The target is a PbsX family transcriptional regulator from Bifidobacterium.

Target sequence: MSIKSERVRKGLTQQQLADKVPSMTRGRIAAYETGAIDVGNMTLDMALRFLEAFGRKALARQVRAVLIESPEGSKENDAK

Starting antibody Fv, with heavy (H:) and light (L:) chains each numbered sequentially: VH: QITLKESGPTLVKPTQTLTLTCTVSGFSLTIYRVHWIRQPPGKALEWLGVIKRDGDKAYNAAFMSRLTITKDNSKNQVVLTMNNMDPVDTATYYCARGLGESQAFDYWGQGTLVTVSS VL: DIQMTQSPSSLSASVGDRVTITCKASQDVDDLVAWYQQKPGKAPKLLIYDASSRATGVPDRFSGSGYGTDFTFTISSLQPEDIATYFCQQILGRPTTFGQGTKLEIK

Here is the predicted structure of the unmutated complex.
Amino acid sequence: MSIKSERVRKGLTQQQLADKVPSMTRGRIAAYETGAIDVGNMTLDMALRFLEAFGRKALARQVRAVLIESPEGSKENDAK
Amino acid sequence: QITLKESGPTLVKPTQTLTLTCTVSGFSLTIYRVHWIRQPPGKALEWLGVIKRDGDKAYNAAFMSRLTITKDNSKNQVVLTMNNMDPVDTATYYCARGLGESQAFDYWGQGTLVTVSS
Amino acid sequence: DIQMTQSPSSLSASVGDRVTITCKASQDVDDLVAWYQQKPGKAPKLLIYDASSRATGVPDRFSGSGYGTDFTFTISSLQPEDIATYFCQQILGRPTTFGQGTKLEIK
Repeated sequence: MSIKSERVRKGLTQQQLADKVPSMTRGRIAAYETGAIDVGNMTLDMALRFLEAFGRKALARQVRAVLIESPEGSKENDAK
Repeated sequence: QITLKESGPTLVKPTQTLTLTCTVSGFSLTIYRVHWIRQPPGKALEWLGVIKRDGDKAYNAAFMSRLTITKDNSKNQVVLTMNNMDPVDTATYYCARGLGESQAFDYWGQGTLVTVSS
Repeated sequence: DIQMTQSPSSLSASVGDRVTITCKASQDVDDLVAWYQQKPGKAPKLLIYDASSRATGVPDRFSGSGYGTDFTFTISSLQPEDIATYFCQQILGRPTTFGQGTKLEIK
């Protein structure tokens, strides 16, 4: 799966996808799709925003739960 | 400490093939991209191409027919091959690392001057 | 190819002066612009990326701004060690392209 293939499959223009991702521009979408900027070094937060924009909210929640939030649900617990 | 260093011949005759090796240290070629850029004396920098983490390449169309970039992740080496050299190809050749997502070039090799003359 | 046109091509200024260099892109490049410093005989050094973000370890007297086609690079108070050629780069279009450079000298 790539940003371009998922965007096209959803019938979205680059601008329409950019509108669904906070702080995103059509130009940056175009740059991701051509490889001018490196998707592989995207921040985890930006990657999750793309998943949400593609309607993968359950997947995004699962990733947040595993990699960002504590499994115990505690607000102050550190990762040990 | 992040470093890149270009090595190879400094004098090449017209029609010959140039091979330059970029040896990197302090970062992984499985994470970061390496670009090749050249600077003719007194002129602007020209981007030649890039090799990505997965080995995929992109080349400047102006050089695509005679340019090959390869790498060996385990040896920390990226190799530029440029066929059919001409005196107009005389330039300082650099390898540089792409800065994370942005692909501005945050670390550069010192450069190597390649002179093409008969 | 997207052309990056810098102004001026050369510039003389005194220590402490505010220096401004501009780049104009021939097409919209979003904020995907970088600025470099190159001293004679040396490799370029990244100063600014994404139009306005300073690279690690770059003094805060260096700044950048712009979006779309018009970009500005500023040295707020020129220092003696800032003698160099400065140039911009656009990253959006393939191939990535560079301005021709602005040679900065100190009076």

All structures described here, and all gains and losses in binding, are computed estimates rather than measurements.

Substituting R to K at position H:33, Q to N at H:103 and D to E at L:31 likely gives a far looser binder than the template (the best design so far, here the starting one). In the template, H:R33 and H:Q103 meet target D38, and L:D31 forms a salt bridge with target R28 (target residues carry no prefix). The variant cannot be placed reliably, which suggests that preserving charge is insufficient when side-chain shape and reach change.

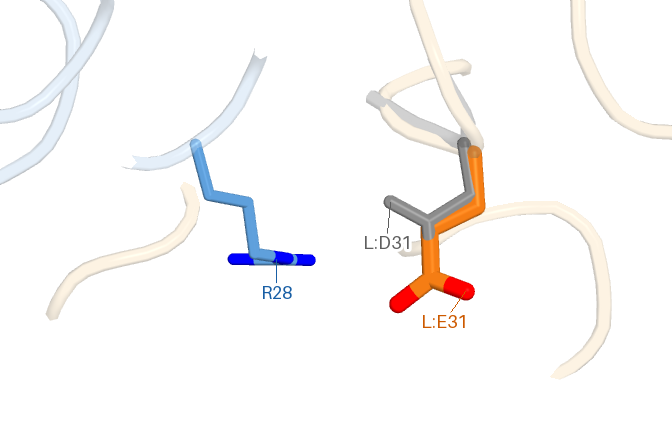
D to E at L:31 is overlaid on the template's pose beside R28, with the old side chain gray, the new one orange and the target blue. Only one of the repeated predictions is pictured each time, with dashes for its possible hydrogen bonds; only those that persist from model to model count as bonds in the text.

According to the prediction, I to Y at position H:31, D to I at L:30 and I to F at L:91 make the binder much worse at holding the target. Isoleucine cannot reproduce the side-chain hydrogen bond from L:D30 to T25, and both new rings add bulk, but without a dependable pose the cause remains open.

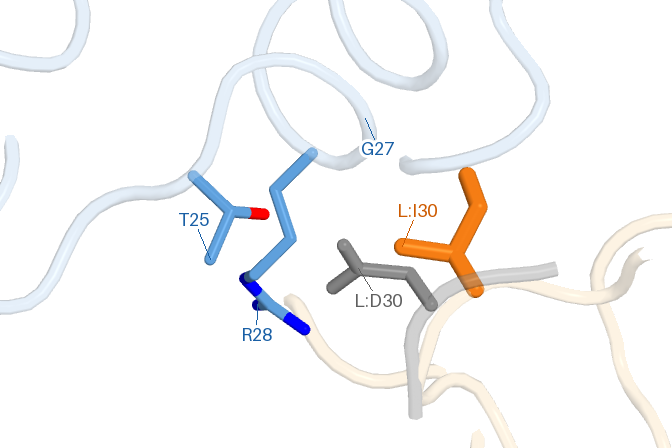
D to I at L:30 is shown with T25, G27 and R28.

If E to G at position H:101 and Q to Y at H:103 go ahead, the template is expected to remain by far the better binder. H:E101 hydrogen bonds to Y32, rests against Y32 and N41, and pairs backbone to backbone with D38. No credible complex emerges, perhaps because glycine removes the side chain and loosens the loop, or because tyrosine crowds I37 and D38.

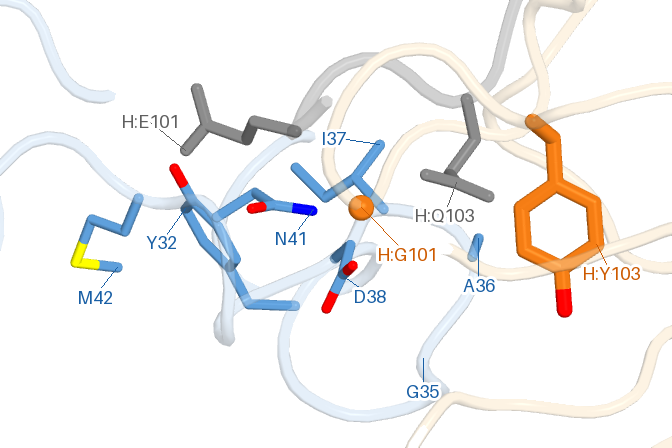
E to G at H:101 and Q to Y at H:103 are overlaid on the template's pose near Y32, I37, D38 and N41.

When R to H at position H:53, E to G at H:101 and D to N at L:31 are applied, predicted binding weakens sharply. H:R53 forms a salt bridge with D38 and a hydrogen bond to the G40 backbone, which the shorter, mostly neutral histidine is unlikely to maintain. The pose is uncertain, and the charges removed at the other two positions may also matter.

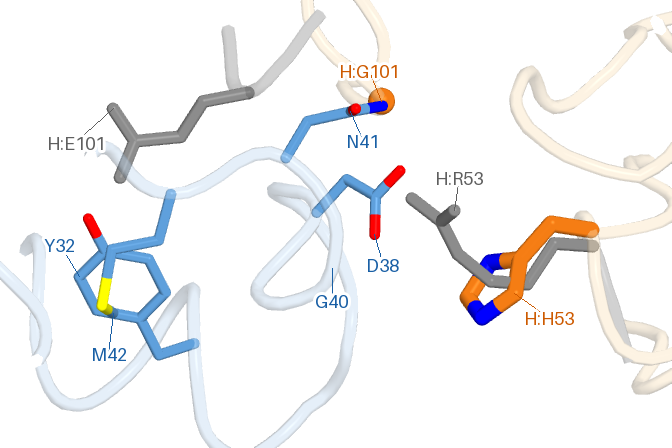
E to G at H:101 and R to H at H:53 are overlaid on the template's pose near Y32, D38 and G40.

Put simply, A to N at position H:58, L to F at L:92 and R to F at L:94 are predicted to make this binder stick more tightly. L:F94 trades arginine's hydrogen bonds to the T34 and G35 backbone for packing against G35 and A36, small residues that plausibly let a flat ring lie close. L:F92 covers G27 as leucine does, and H:58 makes no lasting contact in either form. Although H:Q103 loses its packing on I37 and D38, and L:D30 its packing on T25, all three substitutions enter the template.

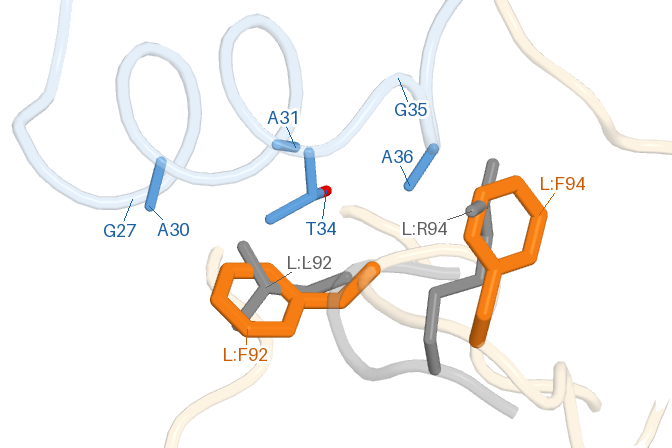
L to F at L:92 and R to F at L:94 are shown with G27, T34, G35 and A36.

Combining E to F at position H:101, D to N at L:31 and F to R at L:94 likely yields a much looser binder than this new template. The step removes the carboxylates that engage Y32 and R28, along with the ring over G35 and A36. No reliable pose is found, and these losses cannot be separated.

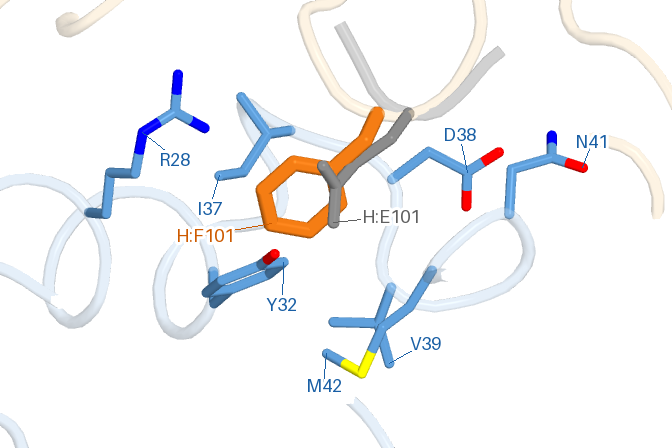
E to F at H:101 is overlaid on the template's pose near R28, Y32 and D38.

By the prediction, R to S at position H:53, E to D at H:101 and I to V at L:91 leave the binder far less able to hold the target. Every side chain becomes shorter, and the complex is poorly defined. Serine cannot form the salt bridge with D38, while aspartate keeps its charge but may fall short of Y32.

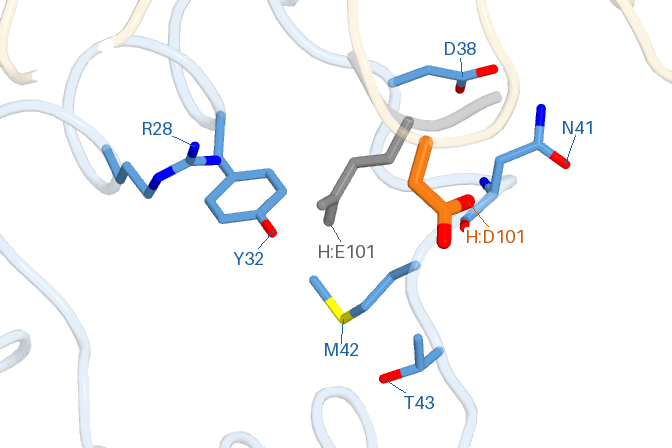
E to D at H:101 is overlaid on the template's pose near Y32, D38 and N41.

If G to N at position H:100 and D to Q at L:50 are introduced, the template is predicted to be much the stronger binder. H:G100 only grazes D38 and N41, and there may be little room for a side chain. Glutamine also removes the charge that pairs L:D50 with R28. The variant has no trustworthy pose to distinguish these explanations.

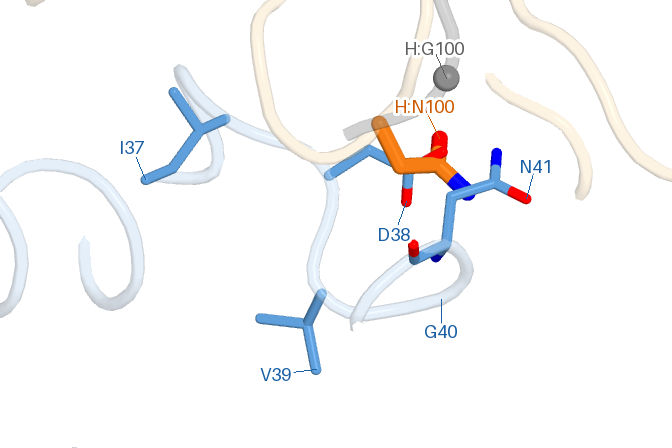
G to N at H:100 is overlaid on the template's pose beside the loop from I37 to N41.

With R to Y at position H:53, D to I at L:30 and F to M at L:92, binding is expected to weaken. H:Y53 still lies against G40 but loses the hydrogen bond there and the salt bridge with D38. L:I30 gives up the bond to T25 and packs against G27 and R28, while L:M92 reaches A31 as well as G27. R28 changes its salt-bridge partner from L:D50 to H:E101. The added packing apparently fails to repay the lost polar contacts.

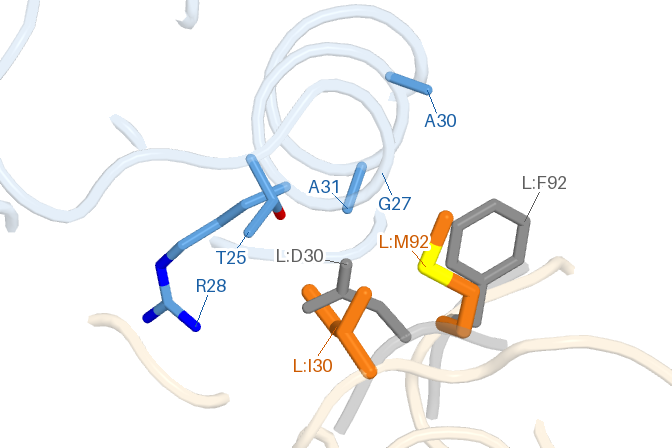
F to M at L:92 and D to I at L:30 are shown with T25, G27, R28 and A31.

In short, R to Y at position H:33 and Q to A at H:103 make the modelled binder stick far less tightly. H:R33 both pairs with D38 and hydrogen bonds to the G35 backbone, whereas H:Q103 now merely brushes the target. This casts suspicion on the loss of arginine, although the variant cannot be positioned with confidence.

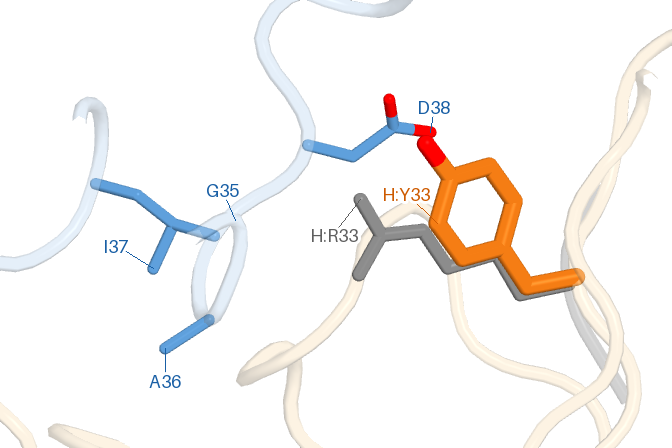
R to Y at H:33 is overlaid on the template's pose beside the loop from G35 to D38.

Pairing R to Y at position H:33 with I to M at L:91 likely makes the binder looser than the template. H:Y33 packs against D38 and hydrogen bonds to it, but lacks the salt bridge and the bond to G35, and L:91 stays marginal. Elsewhere, H:K52 gains a hydrogen bond to the T34 backbone and L:D50 loses its bridge to R28. A neutral donor seems an incomplete replacement for a positive charge beside D38.

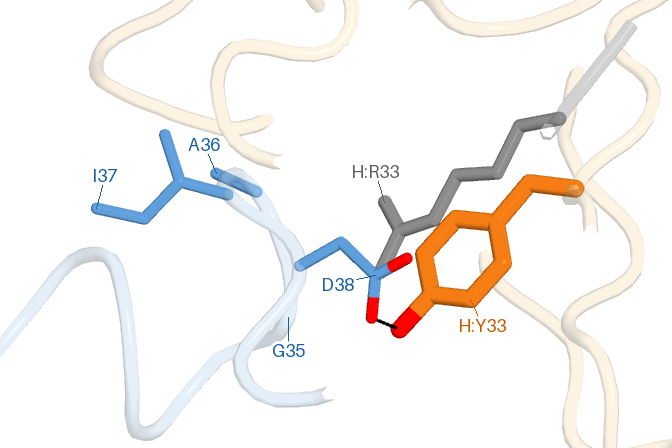
R to Y at H:33 is shown with G35, A36, I37 and D38.

According to the prediction, I to H at position H:31, Q to H at H:103 and D to W at L:50 make the binder far worse at holding the target. The bond from H:31 to N41 uses the backbone and need not depend on the side chain. Placing bulky tryptophan where an acid meets R28 is a plausible cause, but no convincing pose is available to support it.

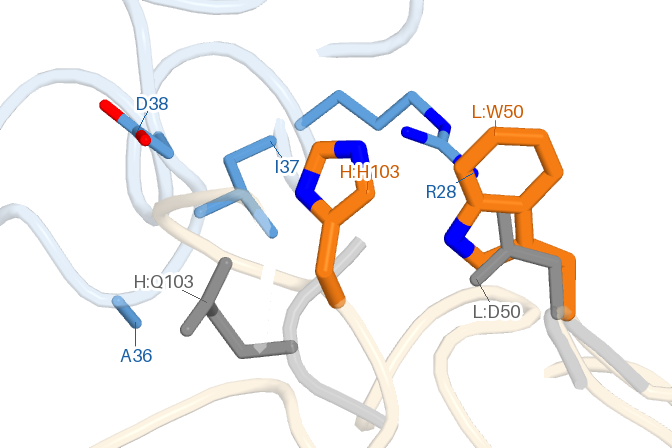
D to W at L:50 and Q to H at H:103 are overlaid on the template's pose near R28, A36, I37 and D38.

If R to H at position H:53, D to E at L:30 and L to I at L:32 go ahead, the template is expected to bind far better than the variant, whose placement is unresolved. Besides losing the arginine at D38, the step lengthens the acid facing T25 and moves the branch point of the side chain against I37. Any of these could spoil the fit.

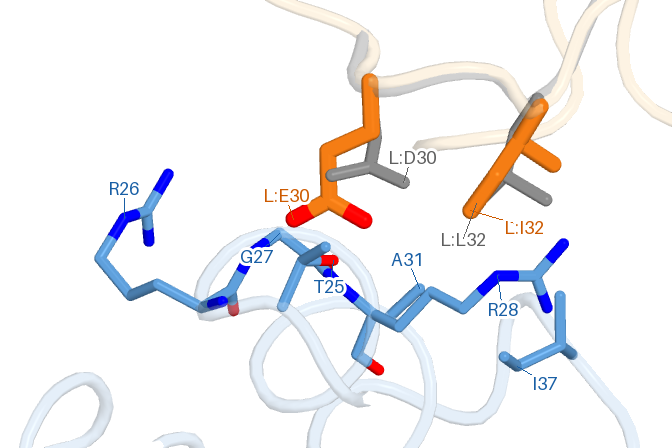
D to E at L:30 and L to I at L:32 are overlaid on the template's pose near T25, G27 and I37.

When I to T at position H:31 and I to Y at L:91 are applied, binding is predicted to strengthen. H:T31 keeps the backbone hydrogen bond to N41. L:Y91 packs against I37, where isoleucine only skims A36 and I37, so better cover of this hydrophobic residue is the likelier source of the gain. Both substitutions are carried forward.

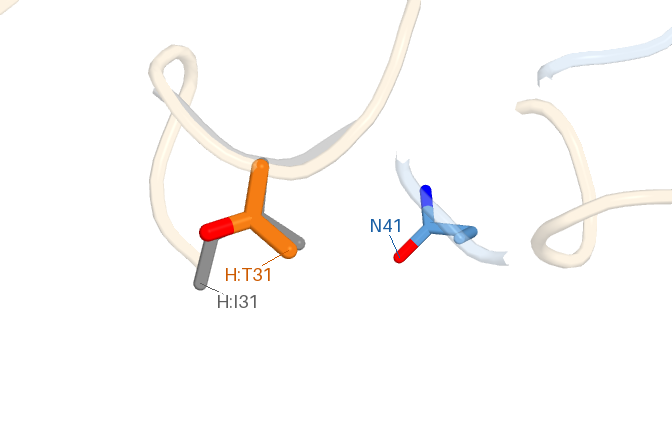
I to T at H:31 is shown with N41.

Put simply, T to I at position H:31, D to N at L:31 and T to F at L:96 are computed to make the binder stick more tightly. L:F96 rests against A36, whereas threonine has no stable contact, and the backbone bond from H:31 to N41 again persists. L:N31 hydrogen bonds to R28 in place of a salt bridge, while H:E101 gains a bridge to R28 that may compensate. This variant becomes the template.

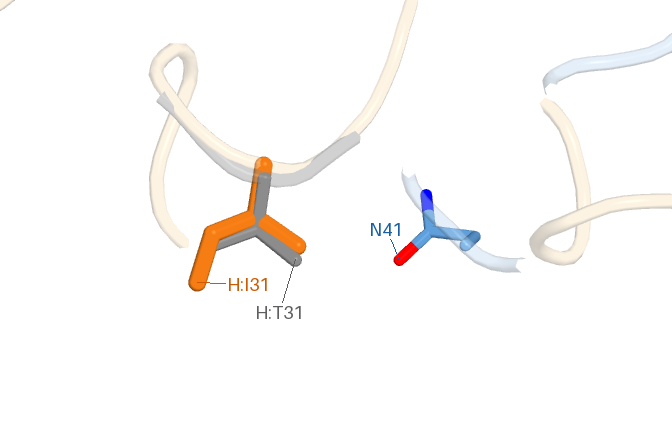
T to I at H:31 is shown with N41.

Substituting R to K at position H:53, Y to F at L:91 and F to L at L:92 likely produces a far looser binder than the template. Lysine keeps the salt bridge with D38 but loses the hydrogen bond and packing at G40, suggesting that arginine supplies more than charge. L:F91 no longer packs against I37 and only grazes A36, while L:L92 still meets G27. R28 also exchanges H:E101 for L:D30 as its salt-bridge partner, so the loss may have several sources.

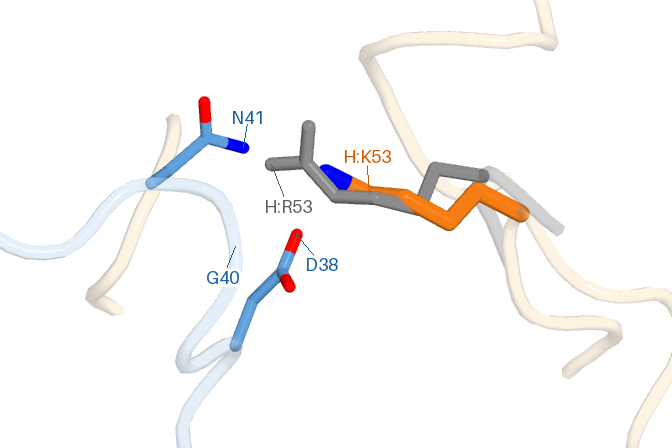
R to K at H:53 is shown with D38, G40 and N41.

By the prediction, E to F at position H:101, L to S at L:32 and F to R at L:94 leave the binder with a much poorer hold on the target. Phenylalanine cannot make glutamate's polar contacts with R28 and Y32, and the other substitutions remove hydrophobic cover from G35, A36 and I37. These losses are inferred from the template, since the variant finds no well-defined pose.

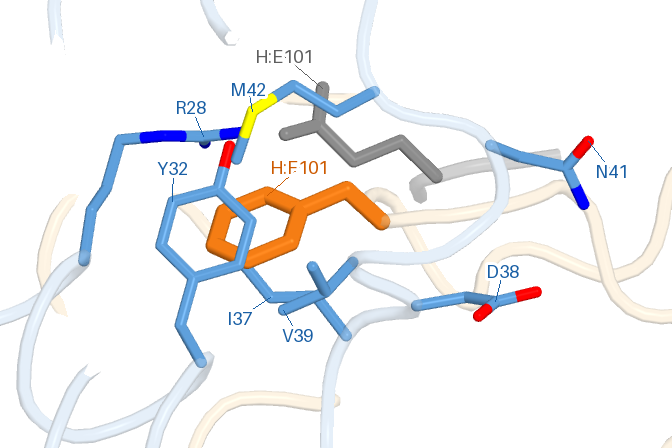
E to F at H:101 is overlaid on the template's pose near R28, Y32, I37 and D38.

If R to H at position H:53, E to G at H:101 and F to Y at L:94 are made, the template is predicted to remain the better binder by a wide margin. As in the earlier step containing the same heavy-chain pair, no reliable complex results. This points toward lost contacts around D38, G40 and Y32, and leaves the effect of the added hydroxyl at L:94 unknown.

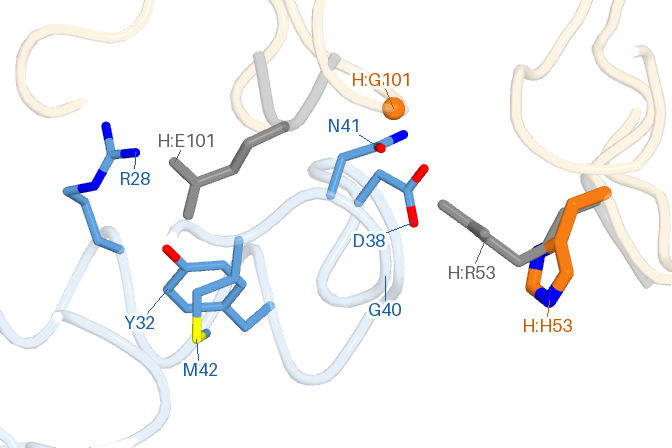
E to G at H:101 and R to H at H:53 are overlaid on the template's pose near R28, Y32, D38 and G40.

The best design overall is the template from the fifteenth step: VH: QITLKESGPTLVKPTQTLTLTCTVSGFSLTIYRVHWIRQPPGKALEWLGVIKRDGDKNYNAAFMSRLTITKDNSKNQVVLTMNNMDPVDTATYYCARGLGESQAFDYWGQGTLVTVSS VL: DIQMTQSPSSLSASVGDRVTITCKASQDVDNLVAWYQQKPGKAPKLLIYDASSRATGVPDRFSGSGYGTDFTFTISSLQPEDIATYFCQQYFGFPFTFGQGTKLEIK

It differs from the start by H:N58, L:N31, L:Y91, L:F92, L:F94 and L:F96. It is predicted to bind far better, and its interface is modelled with moderate confidence.

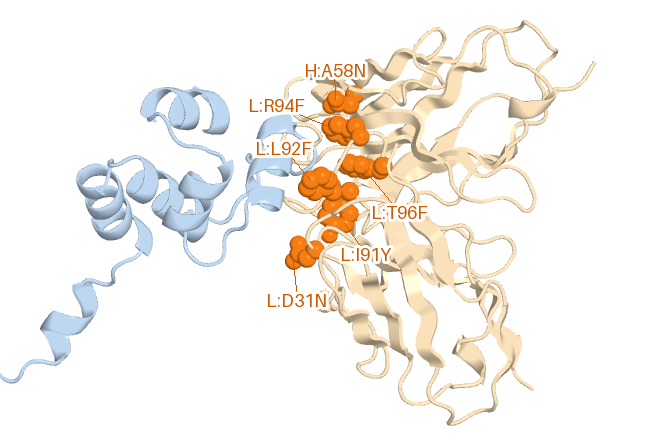
The whole final complex is shown with the target pale blue, the binder pale orange and the side chains that differ from the start as orange spheres.

Against this target, the predictions favor a charged heavy-chain core beside an aromatic light-chain surface. Arginines at H:33 and H:53 pair with D38 while bonding to the backbone at G35 and G40, respectively. Glutamate at H:101 links R28, Y32 and the D38 backbone. H:31 binds N41 through its backbone and accommodates isoleucine or threonine.

On the light chain, the favored rings cover small or hydrophobic target residues: L:Y91 on I37, L:F92 on G27, L:F94 on G35 and A36, and L:F96 on A36. Leucine at L:32 adds packing on I37, aspartate at L:30 bonds to T25, and a neutral asparagine at L:31 appears sufficient beside R28 when H:E101 supplies the charge.

Because the substitutions come in groups, each preference is an inference. The predictions argue most consistently against replacing H:R33, H:R53 or H:E101, even with residues of the same charge, and every variant altering L:D30, L:L32, L:D50 or H:Q103 also fares worse. They favor adding aromatic packing in the third light-chain loop while keeping rings out of the charged core.